# Fitting an antibody to citrate lyase acyl carrier protein

How do you grip a surface that mixes grease with charge? Our site on the bacterial citrate lyase acyl carrier protein offers isoleucine and methionine side chains among glutamates and lysines. Covering nonpolar groups is usually favorable, but covering a charge strips away its water, and a binder has to offer something in return.

Here is the target: MEERRITKIAKAGSVESNDILIMMSPGEGSLEVEIESVVYKQFGDSIRKVILDTLAEEGIKDAKVIAKDKGALDFTIRARVKTCIKRGIENEL

And here is the starting antibody Fv: VH: QVQLVQSGAEVKKPGASVKVSCKASGYTKTLRTAHWVRQAPGQGLEWMGRIKKDQGDTKYAPRLQDRVTMTRDTSTSTVYMELSSLRSEDTAVYYCARALGTDGGTMAVWGQGTTVTVSS VL: DVVMTQSPLSLPVTLGQPASISCKSSQSELDLFLFLGLNWFQQRPGQSPRRLIYKAKKKDSGVPDRFSGSGSGTDFTLKISRVEAEDVGVYYCMQYLNGEYTFGQGTRLEIK

Structure prediction before any mutation:
Amino acid sequence: MEERRITKIAKAGSVESNDILIMMSPGEGSLEVEIESVVYKQFGDSIRKVILDTLAEEGIKDAKVIAKDKGALDFTIRARVKTCIKRGIENEL
Amino acid sequence: QVQLVQSGAEVKKPGASVKVSCKASGYTKTLRTAHWVRQAPGQGLEWMGRIKKDQGDTKYAPRLQDRVTMTRDTSTSTVYMELSSLRSEDTAVYYCARALGTDGGTMAVWGQGTTVTVSS
Amino acid sequence: DVVMTQSPLSLPVTLGQPASISCKSSQSELDLFLFLGLNWFQQRPGQSPRRLIYKAKKKDSGVPDRFSGSGSGTDFTLKISRVEAEDVGVYYCMQYLNGEYTFGQGTRLEIK
């Protein structure tokens, strides 16, 4: 699986209840994930794992990722991350 | 521990090119993106560009894009910056600085600087 | 293009007194990325720059406790609680945003 690169700032999702807003920017040579969640103490590790697993499956090793979670289910988190990656890789034409 | 050692001072005429090297030693596996930053006498820091470790992707400051080239040699842990069509305004100290993969930040380790003097 | 504006550009301080250096980003709508990409560097006379702070407030190893960084929105501050003679030098903020790196003009800290 070839490594893919985030080349521009992108976002997917929303800050509405039961959703997660994923934002990505080009990285500085490593993968950084920052999470804000209303349920962080209870579910922060599982949210982080879903984000990291999805990034790994999509071949992303170098990005800055910010997640603003309002109680999203795992499948929503995965969908938003995948959409954000697609938007962050696309050329501006 | 990691150290960045740059090549020695250079004196050039206008129109020439200069190539500065920056060799990493010590625990180099933690090093990531390399940056070049210059500082003209009495002036502030100016970012010139960066080259990423793995695939060698480059991005240059727009003001310098036509004249700067950055390359790397992963086998020797060395990065290079070449600036062409030199002018007197390019007289500066040229620094390399590298990110560490362990802290998620940038420009954590700096070289000693290389003085380039362009005189007519 | 991002512009980083530092103030003051020259900062004379009495030994033992606090110092505060401001850095403001011209870019507004990406506040959390601005914060995570904000760095402070110290350059002592005749030396290479040294990173003091990254991600706006995280101190590098070996940086004395008297240094602190803060910020919100587009405004960032480096504070020195009690200035010592070794703090003389030029302080630069730098913003990483969207693949680009931008230094402020520098603030020269001097002992008066």

Nobody has measured binding here; every structure and effect comes from computational prediction. Numbering runs sequentially along each chain, without an antibody numbering scheme. I label binder residues heavy or light, and all others belong to the target. Each mutant is built on the best design so far, which I call the template.

## Light-chain aromatics and the Glu28 loop

We begin with light Phe33Ser and light Tyr96Arg. Basically, the pair pushes predicted binding far downward. In the template, light Phe33 lies across Met23, Met24, Ser25, Lys64 and Ile66, while light Tyr96 hydrogen-bonds to the Pro26 backbone and leans on Glu28 and Lys64. The mutant cannot be placed reliably, perhaps because serine covers so little of that patch.

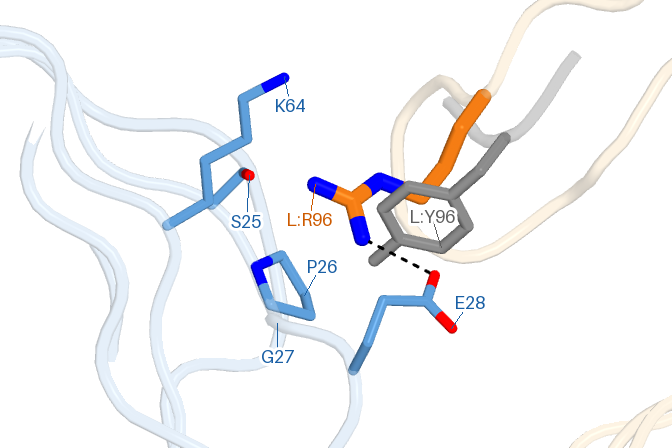
Light Tyr96Arg, with the old side chain gray, the new one orange, and target residues including Pro26, Glu28 and Lys64 blue. The close-ups each come from a single predicted structure, whose polar contacts are dashed; the description keeps to bonds found in a majority of the models.

With heavy Arg32Ser and light Tyr101Arg, the modelled complex seems much more loosely bound. Heavy Arg32 only grazes Gly29, whereas light Tyr101 rests against Glu28 and hydrogen-bonds to it. I suspect the tyrosine is the greater loss, but we have no dependable structure to check.

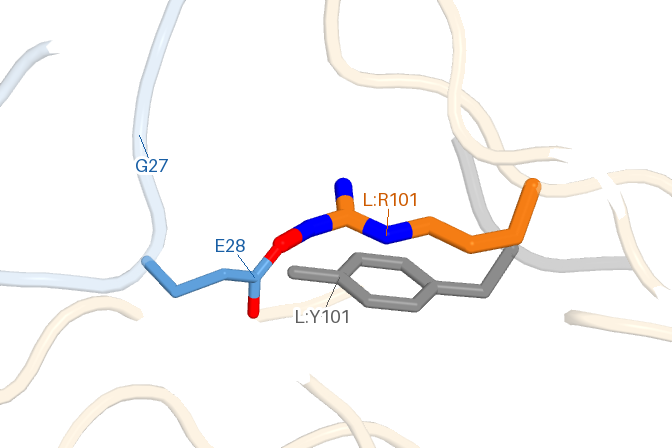
Light Tyr101Arg beside target Gly27 and Glu28.

The mutant carrying heavy Lys52Thr, heavy Gly104Met and light Phe33Trp is compared with the template, and its predicted binding is judged worse. The tryptophan keeps the same neighbors, and the methionine reaches Glu32. But the threonine gives up the lysine's salt bridge to Asp62 and hydrogen bond to the Gly27 backbone, and heavy Thr33 loses its bond to the Glu28 backbone. Those losses may outweigh the gain.

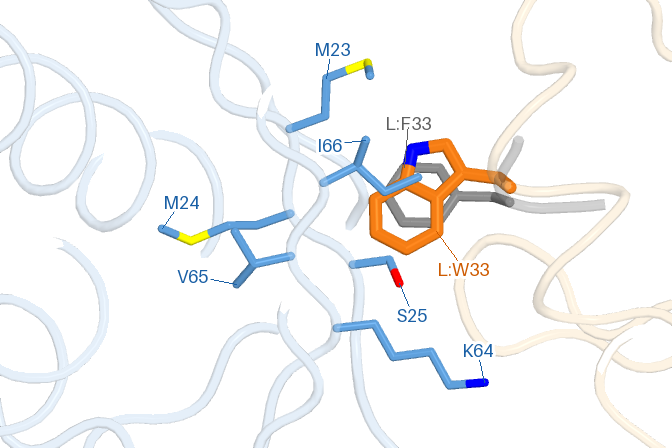
Light Phe33Trp with target Met23, Ser25, Lys64 and Ile66.

Now take heavy Lys52Thr with light Tyr96Arg; the computed verdict is detrimental. The arginine forms salt bridges with Glu28 and Glu32, but it sits near positive Lys64, and light Lys55 loses its own bridge to Glu32. Heavy Thr52 merely brushes Asp62, so again it seems to offer little in exchange for the lysine's bonds.

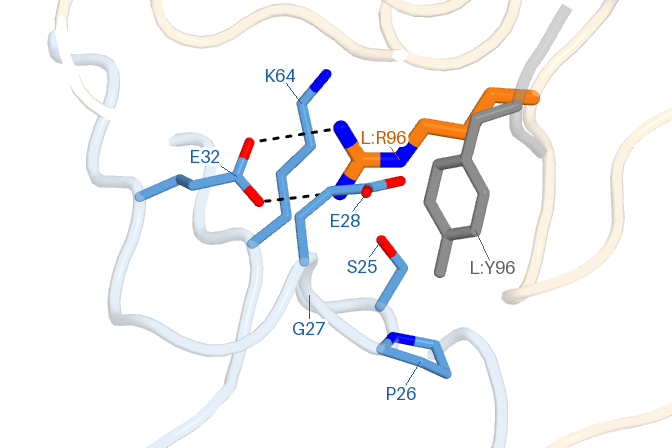
Light Tyr96Arg among target Pro26, Glu28, Glu32 and Lys64.

For this binder, heavy Asp54Tyr plus light Phe33Tyr is predicted to hinder binding. Removing the aspartate should relieve repulsion from Glu3. However, the new light-chain ring touches Ile9, Ser25 and Ile66, letting go of Met23, Met24 and Lys64, while light Tyr96 slips off Glu28. An added hydroxyl may be enough to disturb the ring's seating.

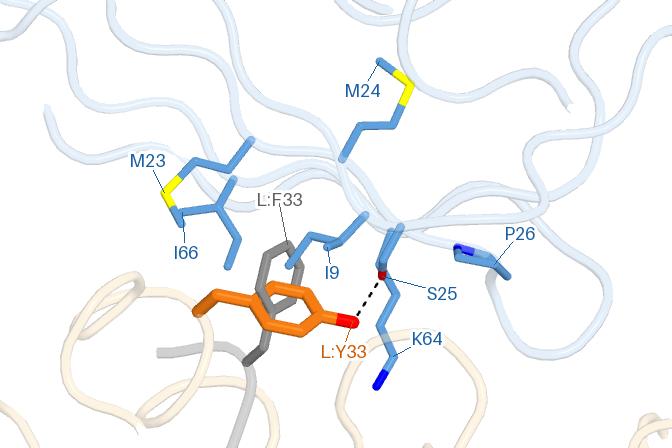
Light Phe33Tyr with target Ile9, Met23, Ser25 and Ile66.

In the mutant with heavy Lys52Ser, heavy Gln55Tyr and light Phe33Gln, predicted recognition of the target is far poorer. No trustworthy arrangement emerges. Heavy Gln55 has little contact to lose, so the likelier costs are the lysine's bonds and the exchange of a nonpolar ring for an amide beside Met23 and Ile66.

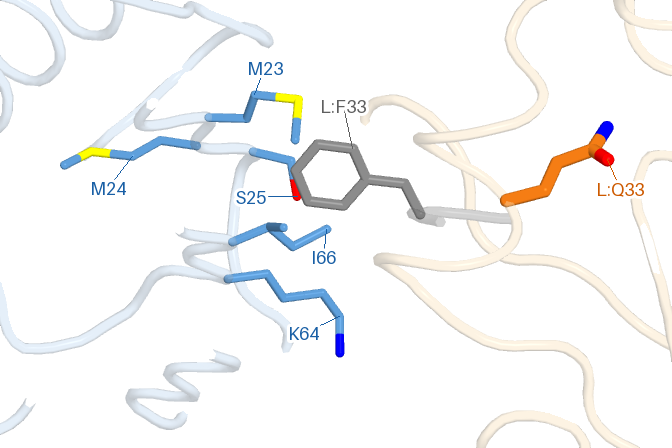
Light Phe33Gln, laid onto the template's pose, near target Met23, Lys64 and Ile66.

## The charged flanks and light CDR1

Next come heavy Gln55Asp, light Leu30Tyr, light Phe35Lys and light Tyr96Arg. Basically, they push predicted binding upward, and all four enter the template. Heavy Asp55 turns a glancing contact into a salt bridge with Arg5, despite nearby Glu3. Light Tyr30 stays on Ile9, and light Lys35 finds no lasting partner.

Light Arg96 bridges Glu28 and Glu32 while retaining the bond to the Pro26 backbone, and heavy Thr33 and heavy His35 gain bonds to Glu28. We have also seen this arginine in losing mutants, so its value probably depends on its company.

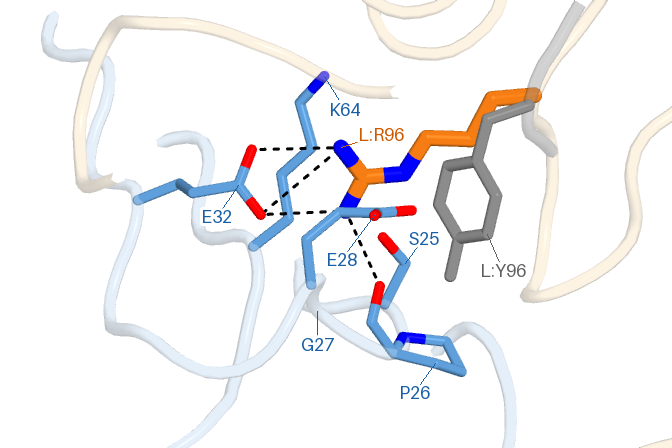
Light Tyr96Arg with target Pro26, Glu28, Glu32 and Lys64.

With light Phe33Tyr, light Lys55Pro and light Tyr101Glu, the computed complex seems far more loosely bound. Its geometry is uncertain, but proline cannot replace the lysine's salt bridge to Glu34. Glutamate would also put a negative charge where light Tyr101 bonds to Glu28, inviting repulsion.

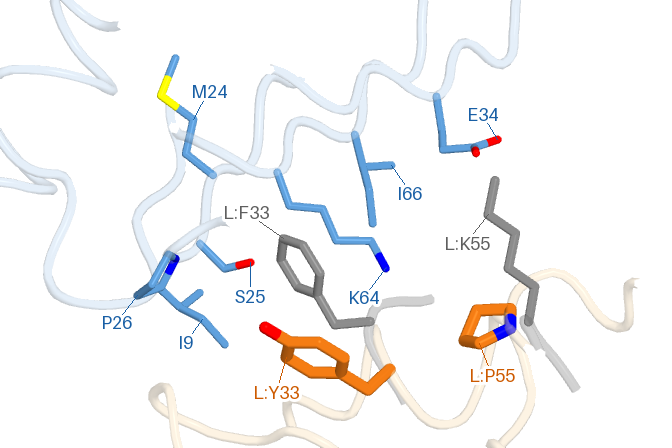
Light Phe33Tyr and light Lys55Pro, overlaid on the template's pose, with target Ile9, Glu34, Lys64 and Ile66.

Heavy Thr33Gln, light Leu36Lys, light Gly37Asp and light Asn98Ile are weighed together against the template, and predicted binding is judged much worse. The old side chains hold three places: heavy Thr33 at Glu28, light Leu36 across Glu34, Lys64 and Ile66, and light Asn98 at the Ile9 backbone. The mutant finds no convincing fit, possibly because all three are disturbed at once.

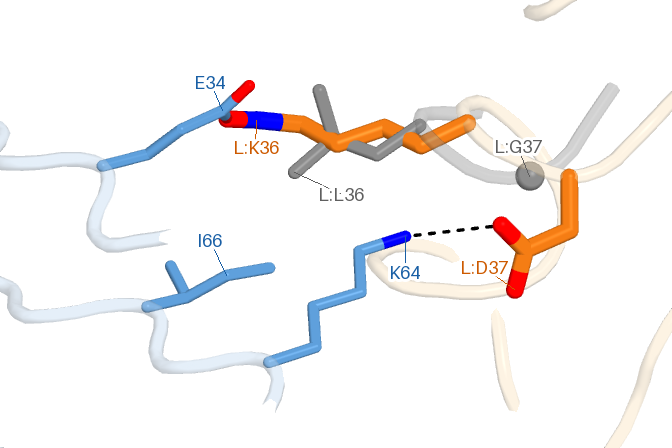
Light Leu36Lys and light Gly37Asp near target Glu34, Lys64 and Ile66.

Consider heavy Asp55Gly with light Gly37Ser; the predicted verdict is strongly detrimental. The first substitution removes a salt bridge to Arg5. The second adds a side chain where glycine skims Lys64, which could crowd the site or strain the loop. Without a reliable structure, either explanation stands.

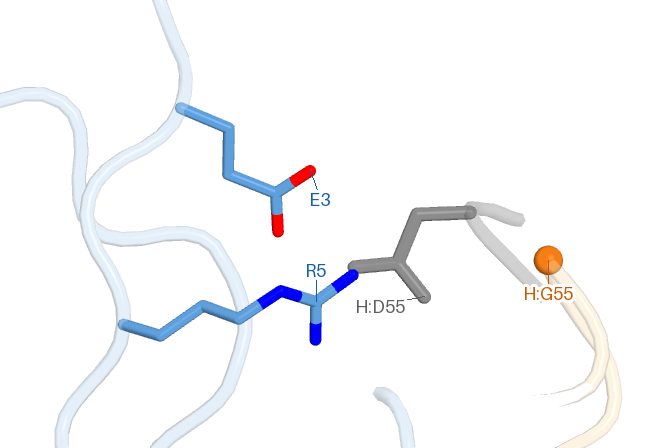
Heavy Asp55Gly beside target Glu3 and Arg5.

## The CDR3 loops and their neighbors

For this binder, combining heavy Asp55His, heavy Ala99Arg, light Gly99Glu and light Tyr101Lys is expected to hinder binding severely. The new contacts look attractive: heavy Arg99 reaches beyond Glu28 to Ser30 and Glu32, light Glu99 meets Pro26, and light Lys101 pairs with Glu28. Yet that lysine also approaches Lys64, a bridge to Arg5 disappears, and heavy Thr33 loses part of its hold on Glu28. The contacts alone do not explain so large a drop.

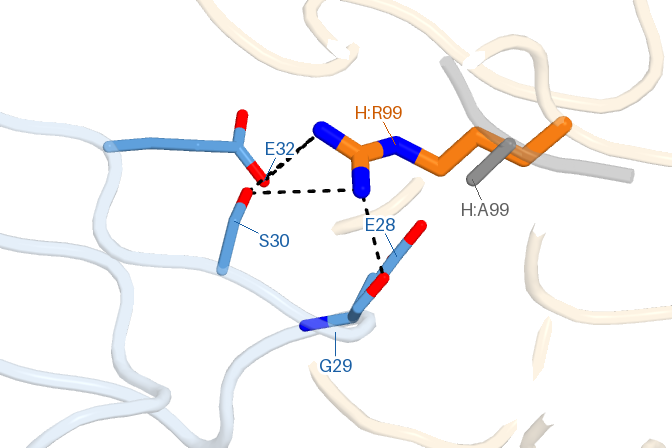
Heavy Ala99Arg with target Glu28, Gly29, Ser30 and Glu32.

In the mutant with light Tyr30Met, light Leu32Tyr, light Leu36Asn and light Asn98Met, modelled recognition is much poorer. In the template, both leucines cover Ile66, and the other two residues meet Ile9. The new placement is unresolved, but reshaping so much of this nonpolar contact plausibly spoils the fit.

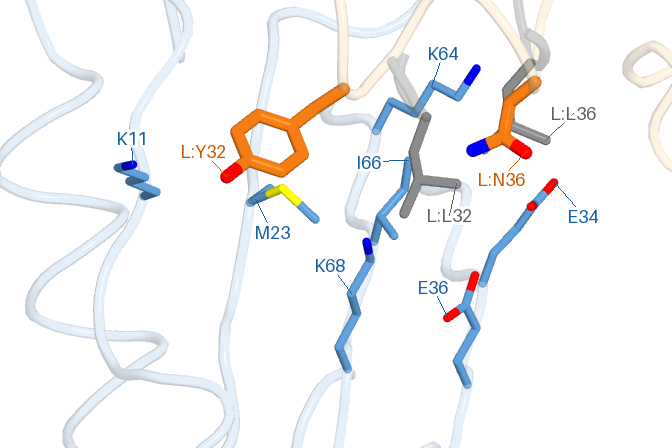
Light Leu32Tyr and light Leu36Asn near target Met23, Glu34, Ile66 and Lys68.

Now we have heavy Thr33Lys, light Leu36Lys, light Arg96Asp and light Asn98Lys. Basically, these push predicted binding sharply downward, leaving no credible complex to inspect. The charge reversal is my main suspect, since aspartate would face the arginine's former partners, Glu28 and Glu32. Still, each new lysine also replaces a residue that touches the target.

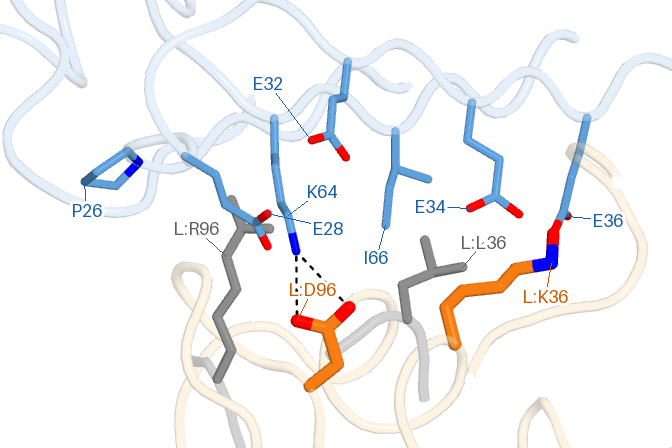
Light Leu36Lys and light Arg96Asp with target Glu28, Glu32, Glu34 and Lys64.

With heavy Arg32Tyr and light Asn98Pro, the predicted complex seems more loosely bound. The tyrosine adds contact with Ser30, and the proline with Ser25 and Pro26. But the asparagine's hydrogen bond to the Ile9 backbone goes, as does light Arg96's to the Pro26 backbone. Here the extra contact apparently fails to compensate.

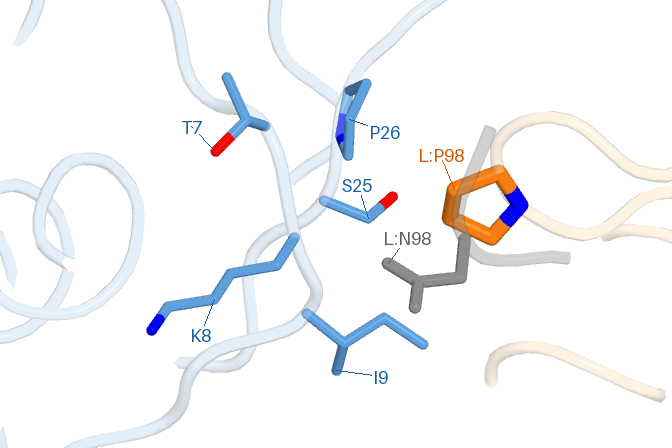
Light Asn98Pro beside target Ile9, Ser25 and Pro26.

## Around Glu36, Asp62 and Ile9

The mutant with heavy Asp57Arg, heavy Gly105Lys and light Leu36Tyr is set against the template. Its predicted binding is judged better, and all three substitutions carry forward. Light Tyr36 keeps the leucine's contacts with Glu34 and Ile66 and adds a hydrogen bond to Glu36. Heavy Arg57 trades a salt bridge with Arg5 for a like-charge encounter, and heavy Lys105 has no stable contact. The tyrosine therefore looks the likeliest contributor, though it is never tested alone.

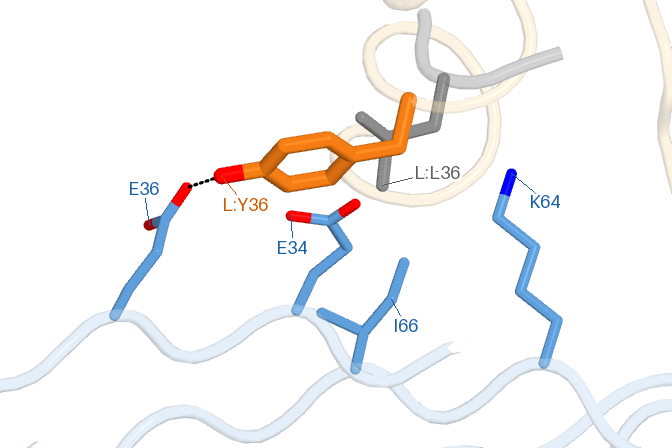
Light Leu36Tyr with target Glu34, Glu36, Lys64 and Ile66.

Take heavy Lys52Ile with light Leu97Phe; the computed verdict is beneficial, and both join the template. The phenylalanine stays on Ile9. The isoleucine surrenders the lysine's bonds but, unlike threonine earlier, settles against Glu28, while heavy Arg57 takes over the bridge to Asp62. That handover may make the lysine dispensable. Meanwhile, heavy Thr33 switches from Glu28's backbone to its side chain, and heavy His35 lets go.

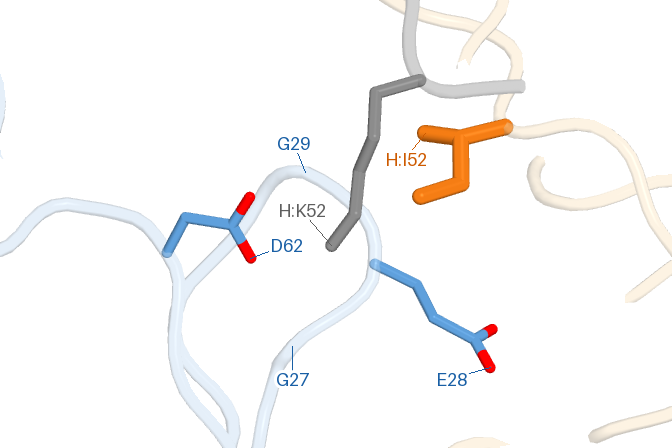
Heavy Lys52Ile near target Gly27, Glu28 and Asp62.

For this binder, heavy Gly104Tyr with light Tyr30Val is predicted to hinder binding. Where glycine hardly reaches the target, heavy Tyr104 bonds to Glu28 and lies against Glu32. But light Tyr30 by now spans Ile9, Ala10, Lys11 and Met23, and valine only skims that patch. Light Phe33 also loses Ile9. The lost coverage probably outweighs the new bonds.

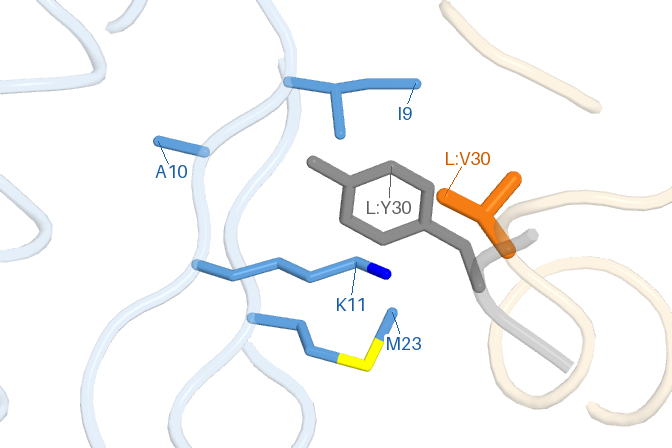
Light Tyr30Val with target Ile9, Ala10, Lys11 and Met23.

## The whole interface

The best design is the template that gains heavy Lys52Ile and light Leu97Phe. It also carries heavy Gln55Asp, Asp57Arg and Gly105Lys, and light Leu30Tyr, Phe35Lys, Leu36Tyr and Tyr96Arg. Its interface is confidently modelled, and its predicted binding is far better than the starting design's.

Here is its sequence: VH: QVQLVQSGAEVKKPGASVKVSCKASGYTKTLRTAHWVRQAPGQGLEWMGRIIKDDGRTKYAPRLQDRVTMTRDTSTSTVYMELSSLRSEDTAVYYCARALGTDGKTMAVWGQGTTVTVSS VL: DVVMTQSPLSLPVTLGQPASISCKSSQSEYDLFLKYGLNWFQQRPGQSPRRLIYKAKKKDSGVPDRFSGSGSGTDFTLKISRVEAEDVGVYYCMQRFNGEYTFGQGTRLEIK

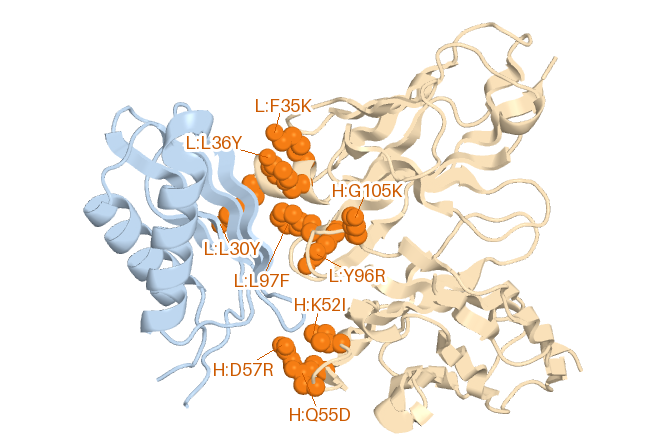
The final complex, with the target pale blue, the binder pale orange, and side chains that differ from the start as orange spheres.

So what does this target want? Every substitution comes with others, so single-position preferences are inferences. Over Ile9, Met23 and Ile66, the predictions favor broad, largely nonpolar coverage from light Tyr30, light Leu32, light Phe33 and light Phe97. Where Ile66 meets the acidic strand, they favor light Tyr36, a ring with a polar tip.

For the glutamates, they favor cations and hydrogen-bond donors: light Arg96 between Glu28 and Glu32, light Tyr101 and heavy Thr33 on Glu28, light Lys55 at Glu34, and light Lys35 at Glu36. Heavy Asp55 and heavy Arg57 answer Arg5 and Asp62, and in that setting heavy position 52 can be nonpolar.

The predictions disfavor combinations that shrink light Tyr30, make light Phe33 more polar, put either charge at light position 101, or place an acid opposite Glu28. They also warn against trading established contacts for new ones, however attractive the added bonds look.